Side-chain replacements in an antibody Fv designed against a DUF2187 protein

The target is a DUF2187 domain-containing protein from Loigolactobacillus: MSKSNAKVGMIVTVKATEDMQAPFKGRIEKVYENAALLTITDYDARDELNVKALHDKIVVSLKQLKKVS

The starting Fv, numbered sequentially along each chain, is: VH: QVQLQESGPGLVKPSQTLSLTCSFSGFSDNYLAGTFGWIRQPSGKGLEWLAHIGVEDITDYNPSLKSRLTISKDTSKNQVSLKITSVTAADTAVYFCAHILIRYRAFDYWGQGTLVTVSS VL: DIQMTQSTSSLSASVGDRVTITCRASQSVRSVLNWYQQKPGKAVKLLIYYASSLQSGVPSRFSGSGSGTDYTLTISSLQQEDFATYFCQQFYDLPLTFGQGTKLEIK

Backbone model:
Amino acid sequence: MSKSNAKVGMIVTVKATEDMQAPFKGRIEKVYENAALLTITDYDARDELNVKALHDKIVVSLKQLKKVS
Amino acid sequence: QVQLQESGPGLVKPSQTLSLTCSFSGFSDNYLAGTFGWIRQPSGKGLEWLAHIGVEDITDYNPSLKSRLTISKDTSKNQVSLKITSVTAADTAVYFCAHILIRYRAFDYWGQGTLVTVSS
Amino acid sequence: DIQMTQSTSSLSASVGDRVTITCRASQSVRSVLNWYQQKPGKAVKLLIYYASSLQSGVPSRFSGSGSGTDYTLTISSLQQEDFATYFCQQFYDLPLTFGQGTKLEIK
């Protein structure tokens, strides 16, 4: 996803990252040059403890984001 | 390759504030670096977790030391810092900076440590 | 707080021996248990995470096992370079806590 297409409030699907076991959904909170800060909204049960440790917040590469639908 | 390097004062007098800096590198984007922590080890003793800081400066502190600790991160400078106020001889230790990989729930990379001695 | 106990502070073994180091938690850590190797003057090295998963670049002679409160680190055939202090650490709940360490001495 390009920086210009990433908007605060947008819900996105995220491919697997180093901090998460499985793909997840999040809401964009901030957009940086090559990354976005997300609030994690939907995640696989295998990631329950990871989401707790992250306090629901993660920064991911824009390359890993996909629009929902 | 991820690299961490601690920098500290070496010697600090009792009642002063101990300031530590950790420089990190090896991430493709500084905002993707994630979570870092500080651990200390008094001579010949075990390891004690002090604090860690993640994205948006979300912090967790060891509650036994929380009143004296401040952890901060400057992503633009690739730095994580720790301050410990009102130090005593009990704060003499080797101080380690470490990266946390949340998926592993582990400290996957450590610096070599820096010795801080609190002495009159 | 979850206390981590390594009942053996020091042990001696010979090159080629099978060595087992134990770690006990004061309550279940649900396999969120790590093992580290510390050598003087060097950065601490992650060996095992999640009780039994081997970190990349760590020799296969290292293995971990256990669940609940009781965990072990095993070195299947001790090498000269394995002379170090080993400690466990739980990342299940805050505060994060470490065992006091087991120093492995090679005869």
């Amino acid at each position: 996803m390009s920086k210009s297409n990433a908007k605060v409030g947008m819900i996105v699907t995220v491919k697997a990252t180093e901090d998460m076991q499985a793909p997840f959904k999040g809401r964009i909170e901030k957009v940086y040059e090559n990354a976005a800060l997300l609030t994690i909204t939907d995640y696989d049960a295998r990631d329950e403890l990871n989401v707790k440790a992250l306090h629901d917040k993660i920064v991911v590469s824009l390359k890993q984001l996909k629009k929902v639908s | 390759q991820v690299q961490l390097q601690e920098s500290g004062p070496g010697l600090v007098k009792p009642s002063q504030t101990l300031s530590l800096t950790c420089s990190f590198s090896g991430f493709s984007d500084n905002y993707l670096a994630g979570t870092f922590g500080w651990i200390r080890q008094p001579s010949g003793k075990g390891l004690e977790w002090l604090a860690h800081i993640g994205v948006e400066d979300i912090t967790d502190y060891n509650p036994s030391l929380k009143s004296r600790l401040t952890i901060s991160k400057d992503t633009s400078k690739n730095q994580v810092s720790l301050k410990i106020t009102s130090v005593t001889a009990a704060d003499t230790a080797v101080y380690f900076c470490a990266h946390i990989l949340i998926r592993y729930r582990a400290f996957d990379y450590w610096g070599q440590g820096t010795l801080v001695t609190v002495s009159s | 707080d979850i206390q981590m106990t390594q009942s053996t502070s020091s042990l001696s073994a010979s090159v080629g021996d099978r060595v087992t180091i134990t770690c006990r938690a004061s309550q279940s850590v649900r396999s969120v248990l790590n093992w580290y190797q510390q050598k003087p003057g060097k950065a601490v090295k992650l060996l095992i995470y999640y009780a039994s998963s081997l970190q990349s670049g760590v020799p296969s002679r290292f293995s971990g096992s256990g669940s609940g409160t009781d965990y072990t680190l095993t070195i299947s055939s001790l090498q000269q370079e394995d002379f170090a202090t080993y400690f466990c650490q739980q990342f299940y709940d805050l505060p994060l806590t470490f065992g006091q360490g087991t120093k492995l001495e090679i005869k």

All structures and effects on binding here are computed predictions, not measurements.

The first round makes heavy A33R in CDR-H1, where the alanine has no consistent contact with the target. Relative to the starting design, the replacement weakens the predicted association, so the start remains the incumbent. Heavy Arg33 lies against target Tyr32, but heavy Tyr31 loses that same partner and heavy Leu32 leaves target Ser61. The arginine seems to unsettle its neighbours in this loop, at a cost that new contacts elsewhere do not repay.

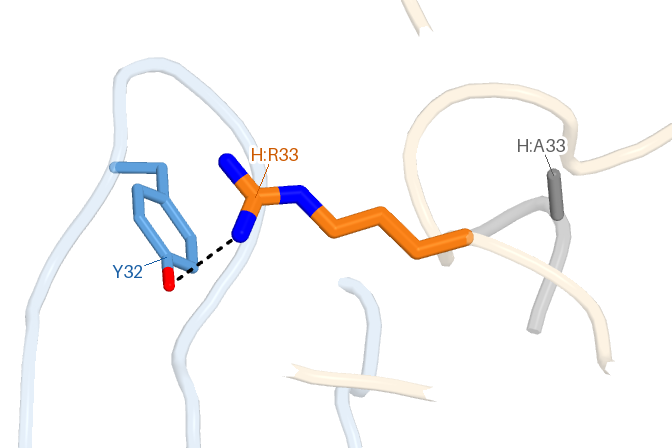
Heavy A33R beside target Tyr32, with the old side chain in gray, the new one in orange and the target in blue. Only one of the repeated predictions is pictured each time, with dashes for its possible hydrogen bonds; a bond that most other predictions lack is treated as absent in the text.

Next is heavy R103K in CDR-H3. The arginine lies along the target loop from Glu18 to Gln21 and hydrogen-bonds to the Glu18 backbone. The modelling suggests essentially unchanged binding, and the arginine stays. Lysine covers the same stretch and bonds to the backbone of target Thr17 instead, so another long, positively charged donor can apparently do the job.

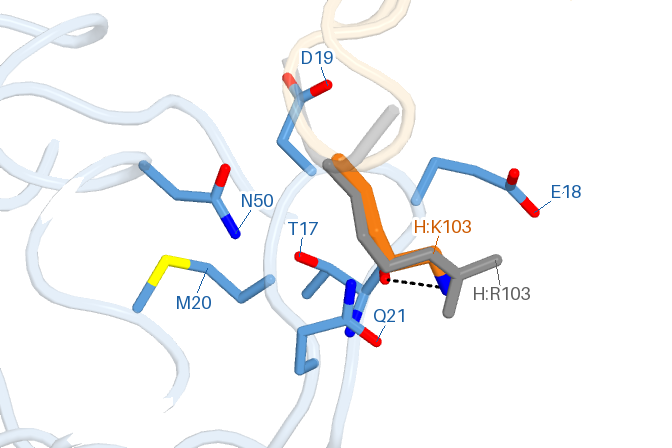
Heavy R103K with target Thr17 to Gln21 and Asn50.

Heavy L101R replaces a CDR-H3 leucine that rests against target Glu18. The predicted verdict is neutral, and the incumbent stands. The arginine forms a salt bridge with Glu18, but on a loop the attraction may only just pay for desolvating the charges and ordering a flexible side chain.

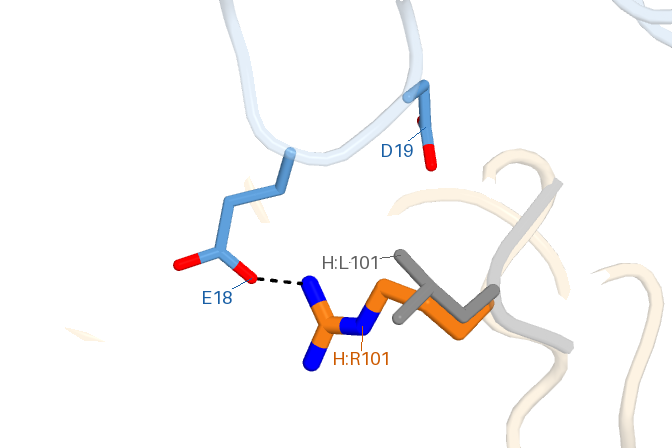
Heavy L101R with target Glu18 and Asp19.

Heavy R105T shortens a CDR-H3 residue that leans on Leu49 in a target helix. With this replacement, binding is expected to suffer, so it is set aside. Threonine loses Leu49 and only grazes target Asn50. It is probably too short to cover the leucine, and a new salt bridge between light Asp93 and target Lys52 does not compensate.

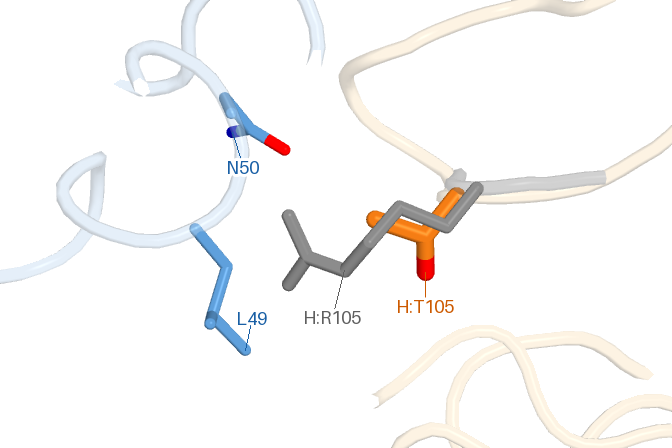
Heavy R105T with target Leu49 and Asn50.

In CDR-H2, heavy E56I replaces a glutamate that forms a salt bridge with target Lys30 and touches target Leu37, both on strands. Compared with the incumbent, the modelled association is weaker. Isoleucine keeps Leu37 and reaches target Lys57, but cannot pair with Lys30, which is the likely cost. Heavy Val55 also loses Leu37, and heavy Leu32 loses target Ser61.

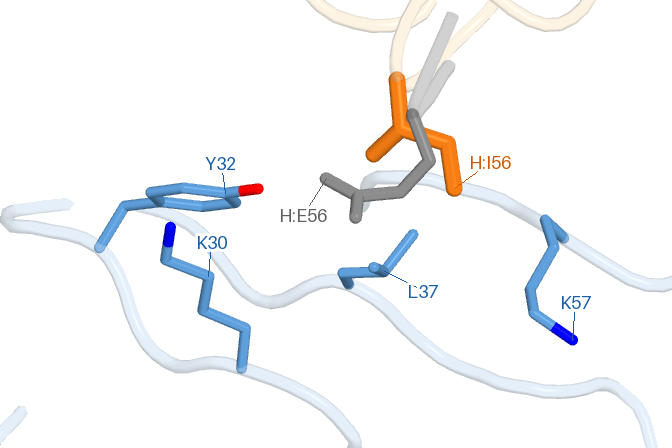
Heavy E56I with target Lys30, Tyr32, Leu37 and Lys57.

Heavy Y31M exchanges the CDR-H1 ring that sits against target Tyr32 for a flexible chain. The prediction points to poorer binding. The methionine cannot be placed reliably, so its contacts offer no explanation, and the value of the tyrosine-to-tyrosine contact remains a conjecture.

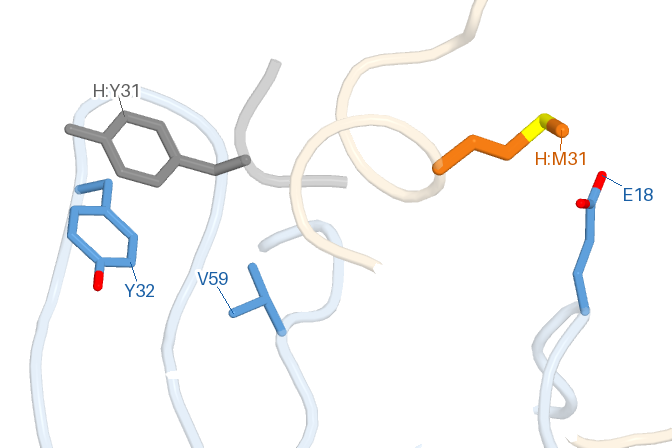
Heavy Y31M, with the variant laid onto the earlier design's pose, near target Glu18, Tyr32 and Val59.

Heavy I102S alters a CDR-H3 residue that spans target Asp19 in the loop and Asn50, Ala53 and Leu54 on the helix, with a backbone hydrogen bond to Asp19. The computed verdict is a loss. Serine retains that bond and still touches Asp19 and Leu54, but gives up Asn50 and Ala53. The isoleucine's nonpolar bulk appears to be needed to fit against the helix.

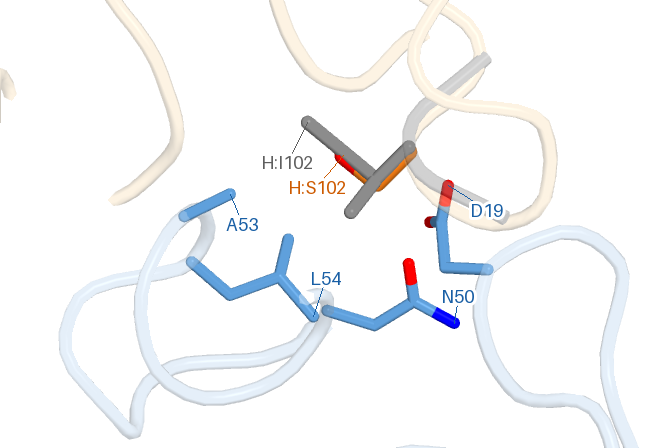
Heavy I102S with target Asp19, Asn50, Ala53 and Leu54.

Heavy R103Y returns to the arginine that follows the target loop and bonds to the Glu18 backbone. If tyrosine goes in, the prediction is impaired binding. The ring still meets target Asp19, Met20 and Gln21, but both the packing and the hydrogen bond at Glu18 disappear. A rigid, neutral ring probably suits this acidic loop less well than a flexible cation.

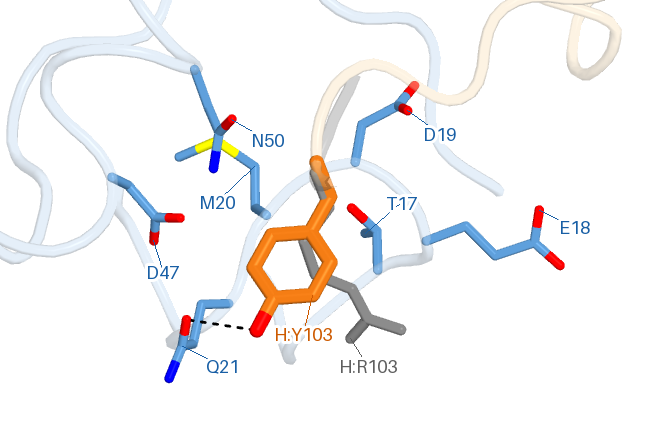
Heavy R103Y with target Thr17 to Gln21, Asp47 and Asn50.

Heavy R103F puts phenylalanine in place of the same arginine, alongside target Glu18 to Gln21. Relative to the incumbent, the predicted association is much weaker. No dependable pose emerges, so the reason must be inferred from chemistry: phenylalanine has neither the charge of arginine and lysine nor even the hydroxyl of tyrosine to offer the loop.

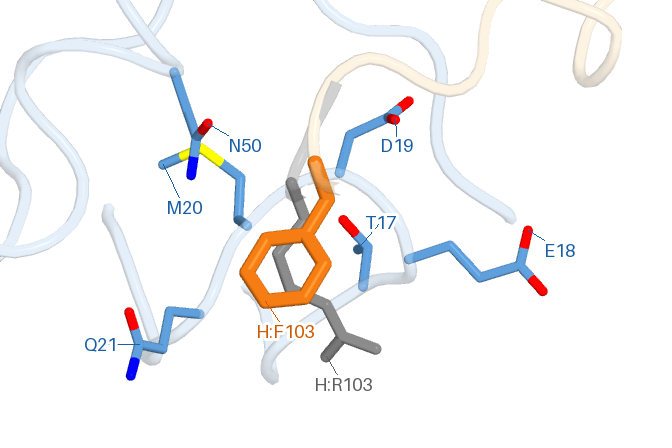
Heavy R103F with target Thr17 to Gln21 and Asn50.

Heavy L32E puts a charge where a CDR-H1 leucine lies across target Val59, Val60 and Ser61. The calculation suggests poorer binding, and the start is still the incumbent. Glutamate finds no lasting partner, while heavy Tyr31 loses target Tyr32 and heavy Val55 loses target Leu37, although light Tyr92 picks up target Leu49. A carboxylate is presumably a poor match for this largely nonpolar patch.

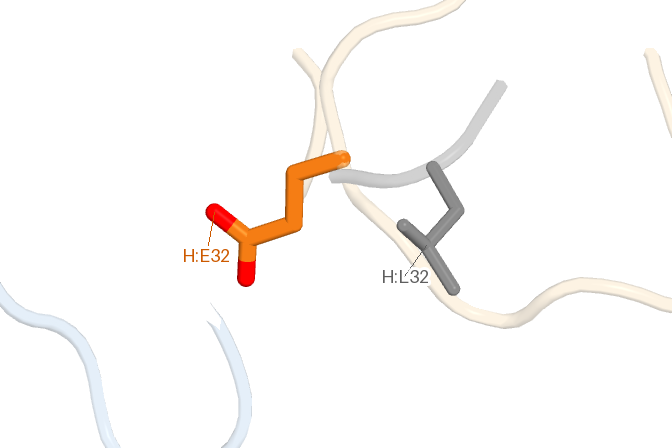
Heavy L32E, with the old binder laid onto the new pose and no target residue near enough to draw.

Heavy R105L revisits the arginine resting on target Leu49. The predicted verdict is a gain, and this variant becomes the incumbent. Leucine keeps the Leu49 contact, plausibly supplying the nonpolar reach that threonine lacks without the charge of arginine. Changes elsewhere may contribute: heavy Asp60 settles against target His55, and heavy Arg103 trades its packing against target Met20 for hydrogen bonds to the backbones of target Thr17 and Met20.

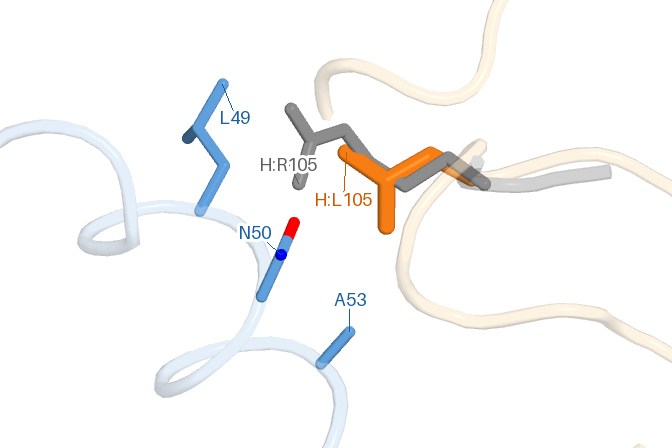
Heavy R105L with target Leu49, Asn50 and Ala53.

On that background comes heavy E56W. The glutamate here pairs with target Lys30, touches target Leu37 and hydrogen-bonds to target Tyr32. With tryptophan introduced, binding is expected to worsen. Like isoleucine, it contacts target Leu37 and Lys57 but leaves Lys30 unpaired, again suggesting that hydrophobic surface cannot stand in for the salt bridge. Heavy Arg103 also loses its new backbone bonds.

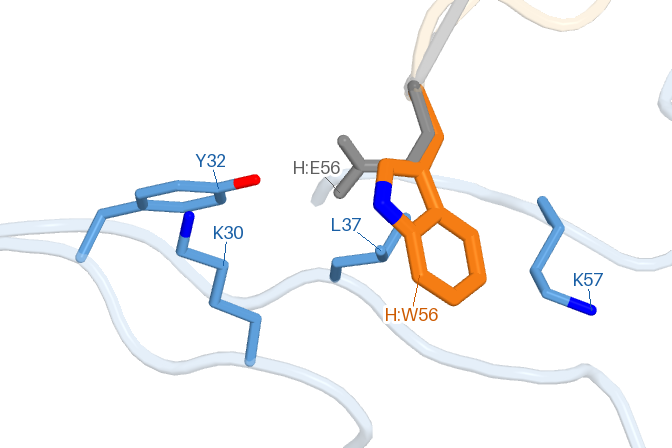
Heavy E56W with target Lys30, Tyr32, Leu37 and Lys57.

Heavy I102L moves the branch point of a side chain that now touches target Asp19, Asn50 and Leu54. The modelling suggests far poorer binding. Leucine makes backbone hydrogen bonds with Asp19 and Asn50 but no longer packs against Asn50, and heavy Arg103 loses its bond to target Met20. Serine also loses the Asn50 packing, so isoleucine's shape probably matters, though the contacts hardly account for so large a drop.

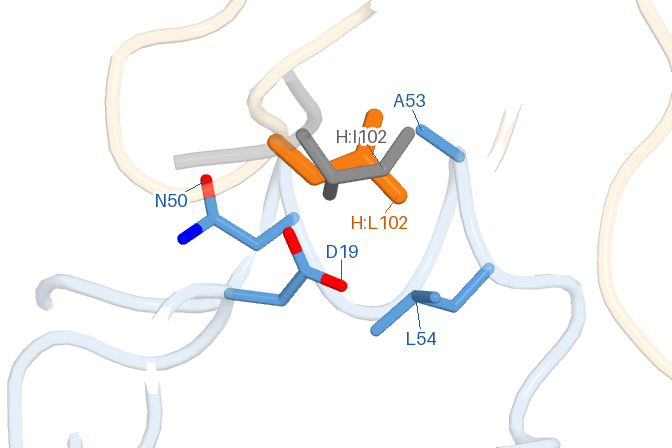
Heavy I102L with target Asp19, Asn50, Ala53 and Leu54.

Heavy G34L adds a side chain to a CDR-H1 glycine that has no regular target contact. Against the incumbent, it strengthens the predicted association and is carried forward with heavy R105L. The leucine has no regular contact either, so the effect is probably indirect, perhaps a reshaping or stiffening of the loop. Heavy Leu32 now reaches target Tyr32, heavy Glu56 loses its hydrogen bond to that tyrosine, and heavy Asp29 comes up against the like-charged target Glu18. These mixed changes do not clearly explain the gain.

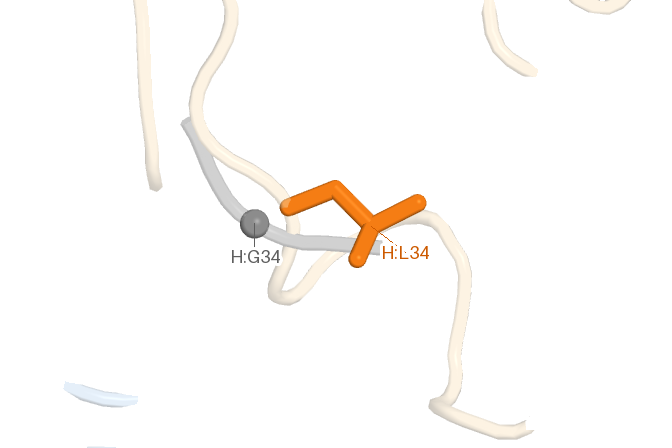
Heavy G34L, with no target residue near enough to draw.

Heavy A33R is now tried on this incumbent, in which the alanine touches target Val59. The computed verdict is a gain, and the replacement is kept. Arginine retains Val59, lies against target Glu18 and Asp19, and forms a salt bridge with Asp19. Heavy Asp29 and Leu101 stop packing against Glu18, while heavy Tyr104 gains target Gln21 and heavy Leu105 gains target Asn50. The replacement that meets target Tyr32 in the first round thus finds an acidic partner here. The neighbouring G34L may redirect it, but the two backgrounds also differ by R105L.

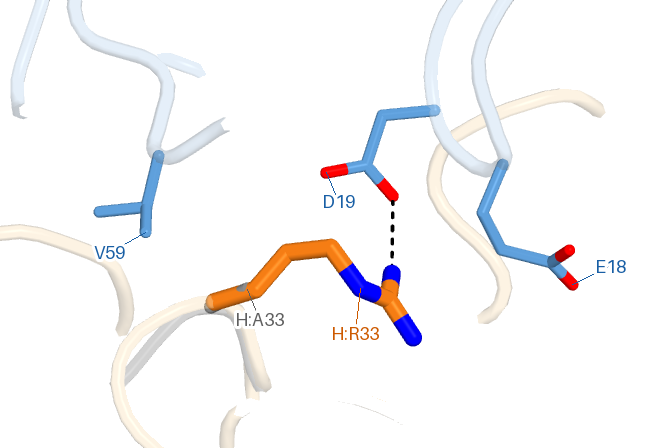
Heavy A33R with target Glu18, Asp19 and Val59.

Heavy V55I enlarges a CDR-H2 valine seated on the target strand at Lys57, Ile58 and Val59. If it is introduced, binding is predicted to be severely impaired, so valine stays. Isoleucine keeps Lys57 and Ile58 but loses Val59, as does heavy Leu32, and heavy Tyr104 leaves target Gln21. The site seems too snug for an extra carbon.

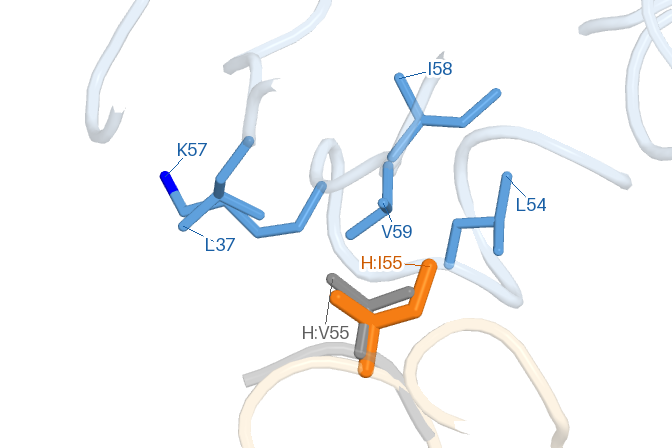
Heavy V55I with target Leu37, Leu54, Lys57, Ile58 and Val59.

The best design overall carries heavy A33R, G34L and R105L, has a confidently modelled interface, and is predicted to bind far better than the start: VH: QVQLQESGPGLVKPSQTLSLTCSFSGFSDNYLRLTFGWIRQPSGKGLEWLAHIGVEDITDYNPSLKSRLTISKDTSKNQVSLKITSVTAADTAVYFCAHILIRYLAFDYWGQGTLVTVSS VL: DIQMTQSTSSLSASVGDRVTITCRASQSVRSVLNWYQQKPGKAVKLLIYYASSLQSGVPSRFSGSGSGTDYTLTISSLQQEDFATYFCQQFYDLPLTFGQGTKLEIK

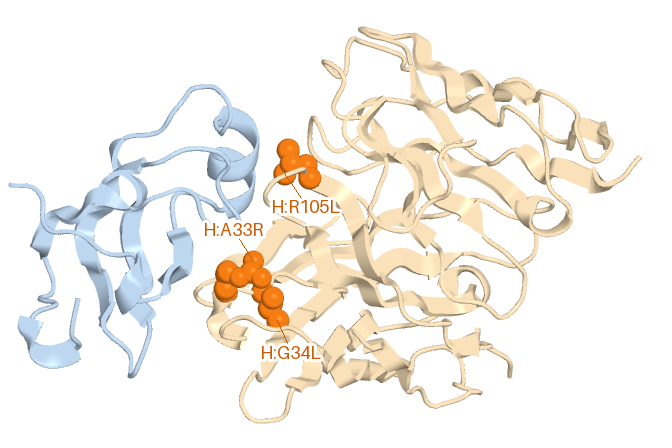
The whole final complex, with the target in pale blue, the binder in pale orange and the side chains that differ from the start as orange spheres.

At the target's acidic loop, Thr17 to Gln21, the predictions favor long, positively charged side chains in particular places: arginine or lysine at heavy 103 to bond to the backbone, and arginine at heavy 33 to pair with target Asp19. The latter helps only in the background with leucines at heavy 34 and 105, and a positive charge at heavy 101 brings no clear benefit. Along the target helix they favor well-fitted aliphatic residues, with isoleucine at heavy 102 against Asn50 and Leu54, and leucine at heavy 105 against Leu49.

On the target strands they favor heavy Leu32 and Val55 around target Val59, and heavy Glu56 opposite target Lys30. Heavy Ile58 and Asp60 at target His55, light Tyr92 at target Leu49 and light Asp93 at target Lys52 also line the modelled interface, although no round varies them. On the heavy chain, the predictions argue against aromatic rings at 103, small polar residues at 102 or 105, glutamate at 32, hydrophobic residues at 56 and methionine in place of Tyr31. Even conservative replacements call for caution, since heavy I102L and V55I bring some of the largest predicted losses.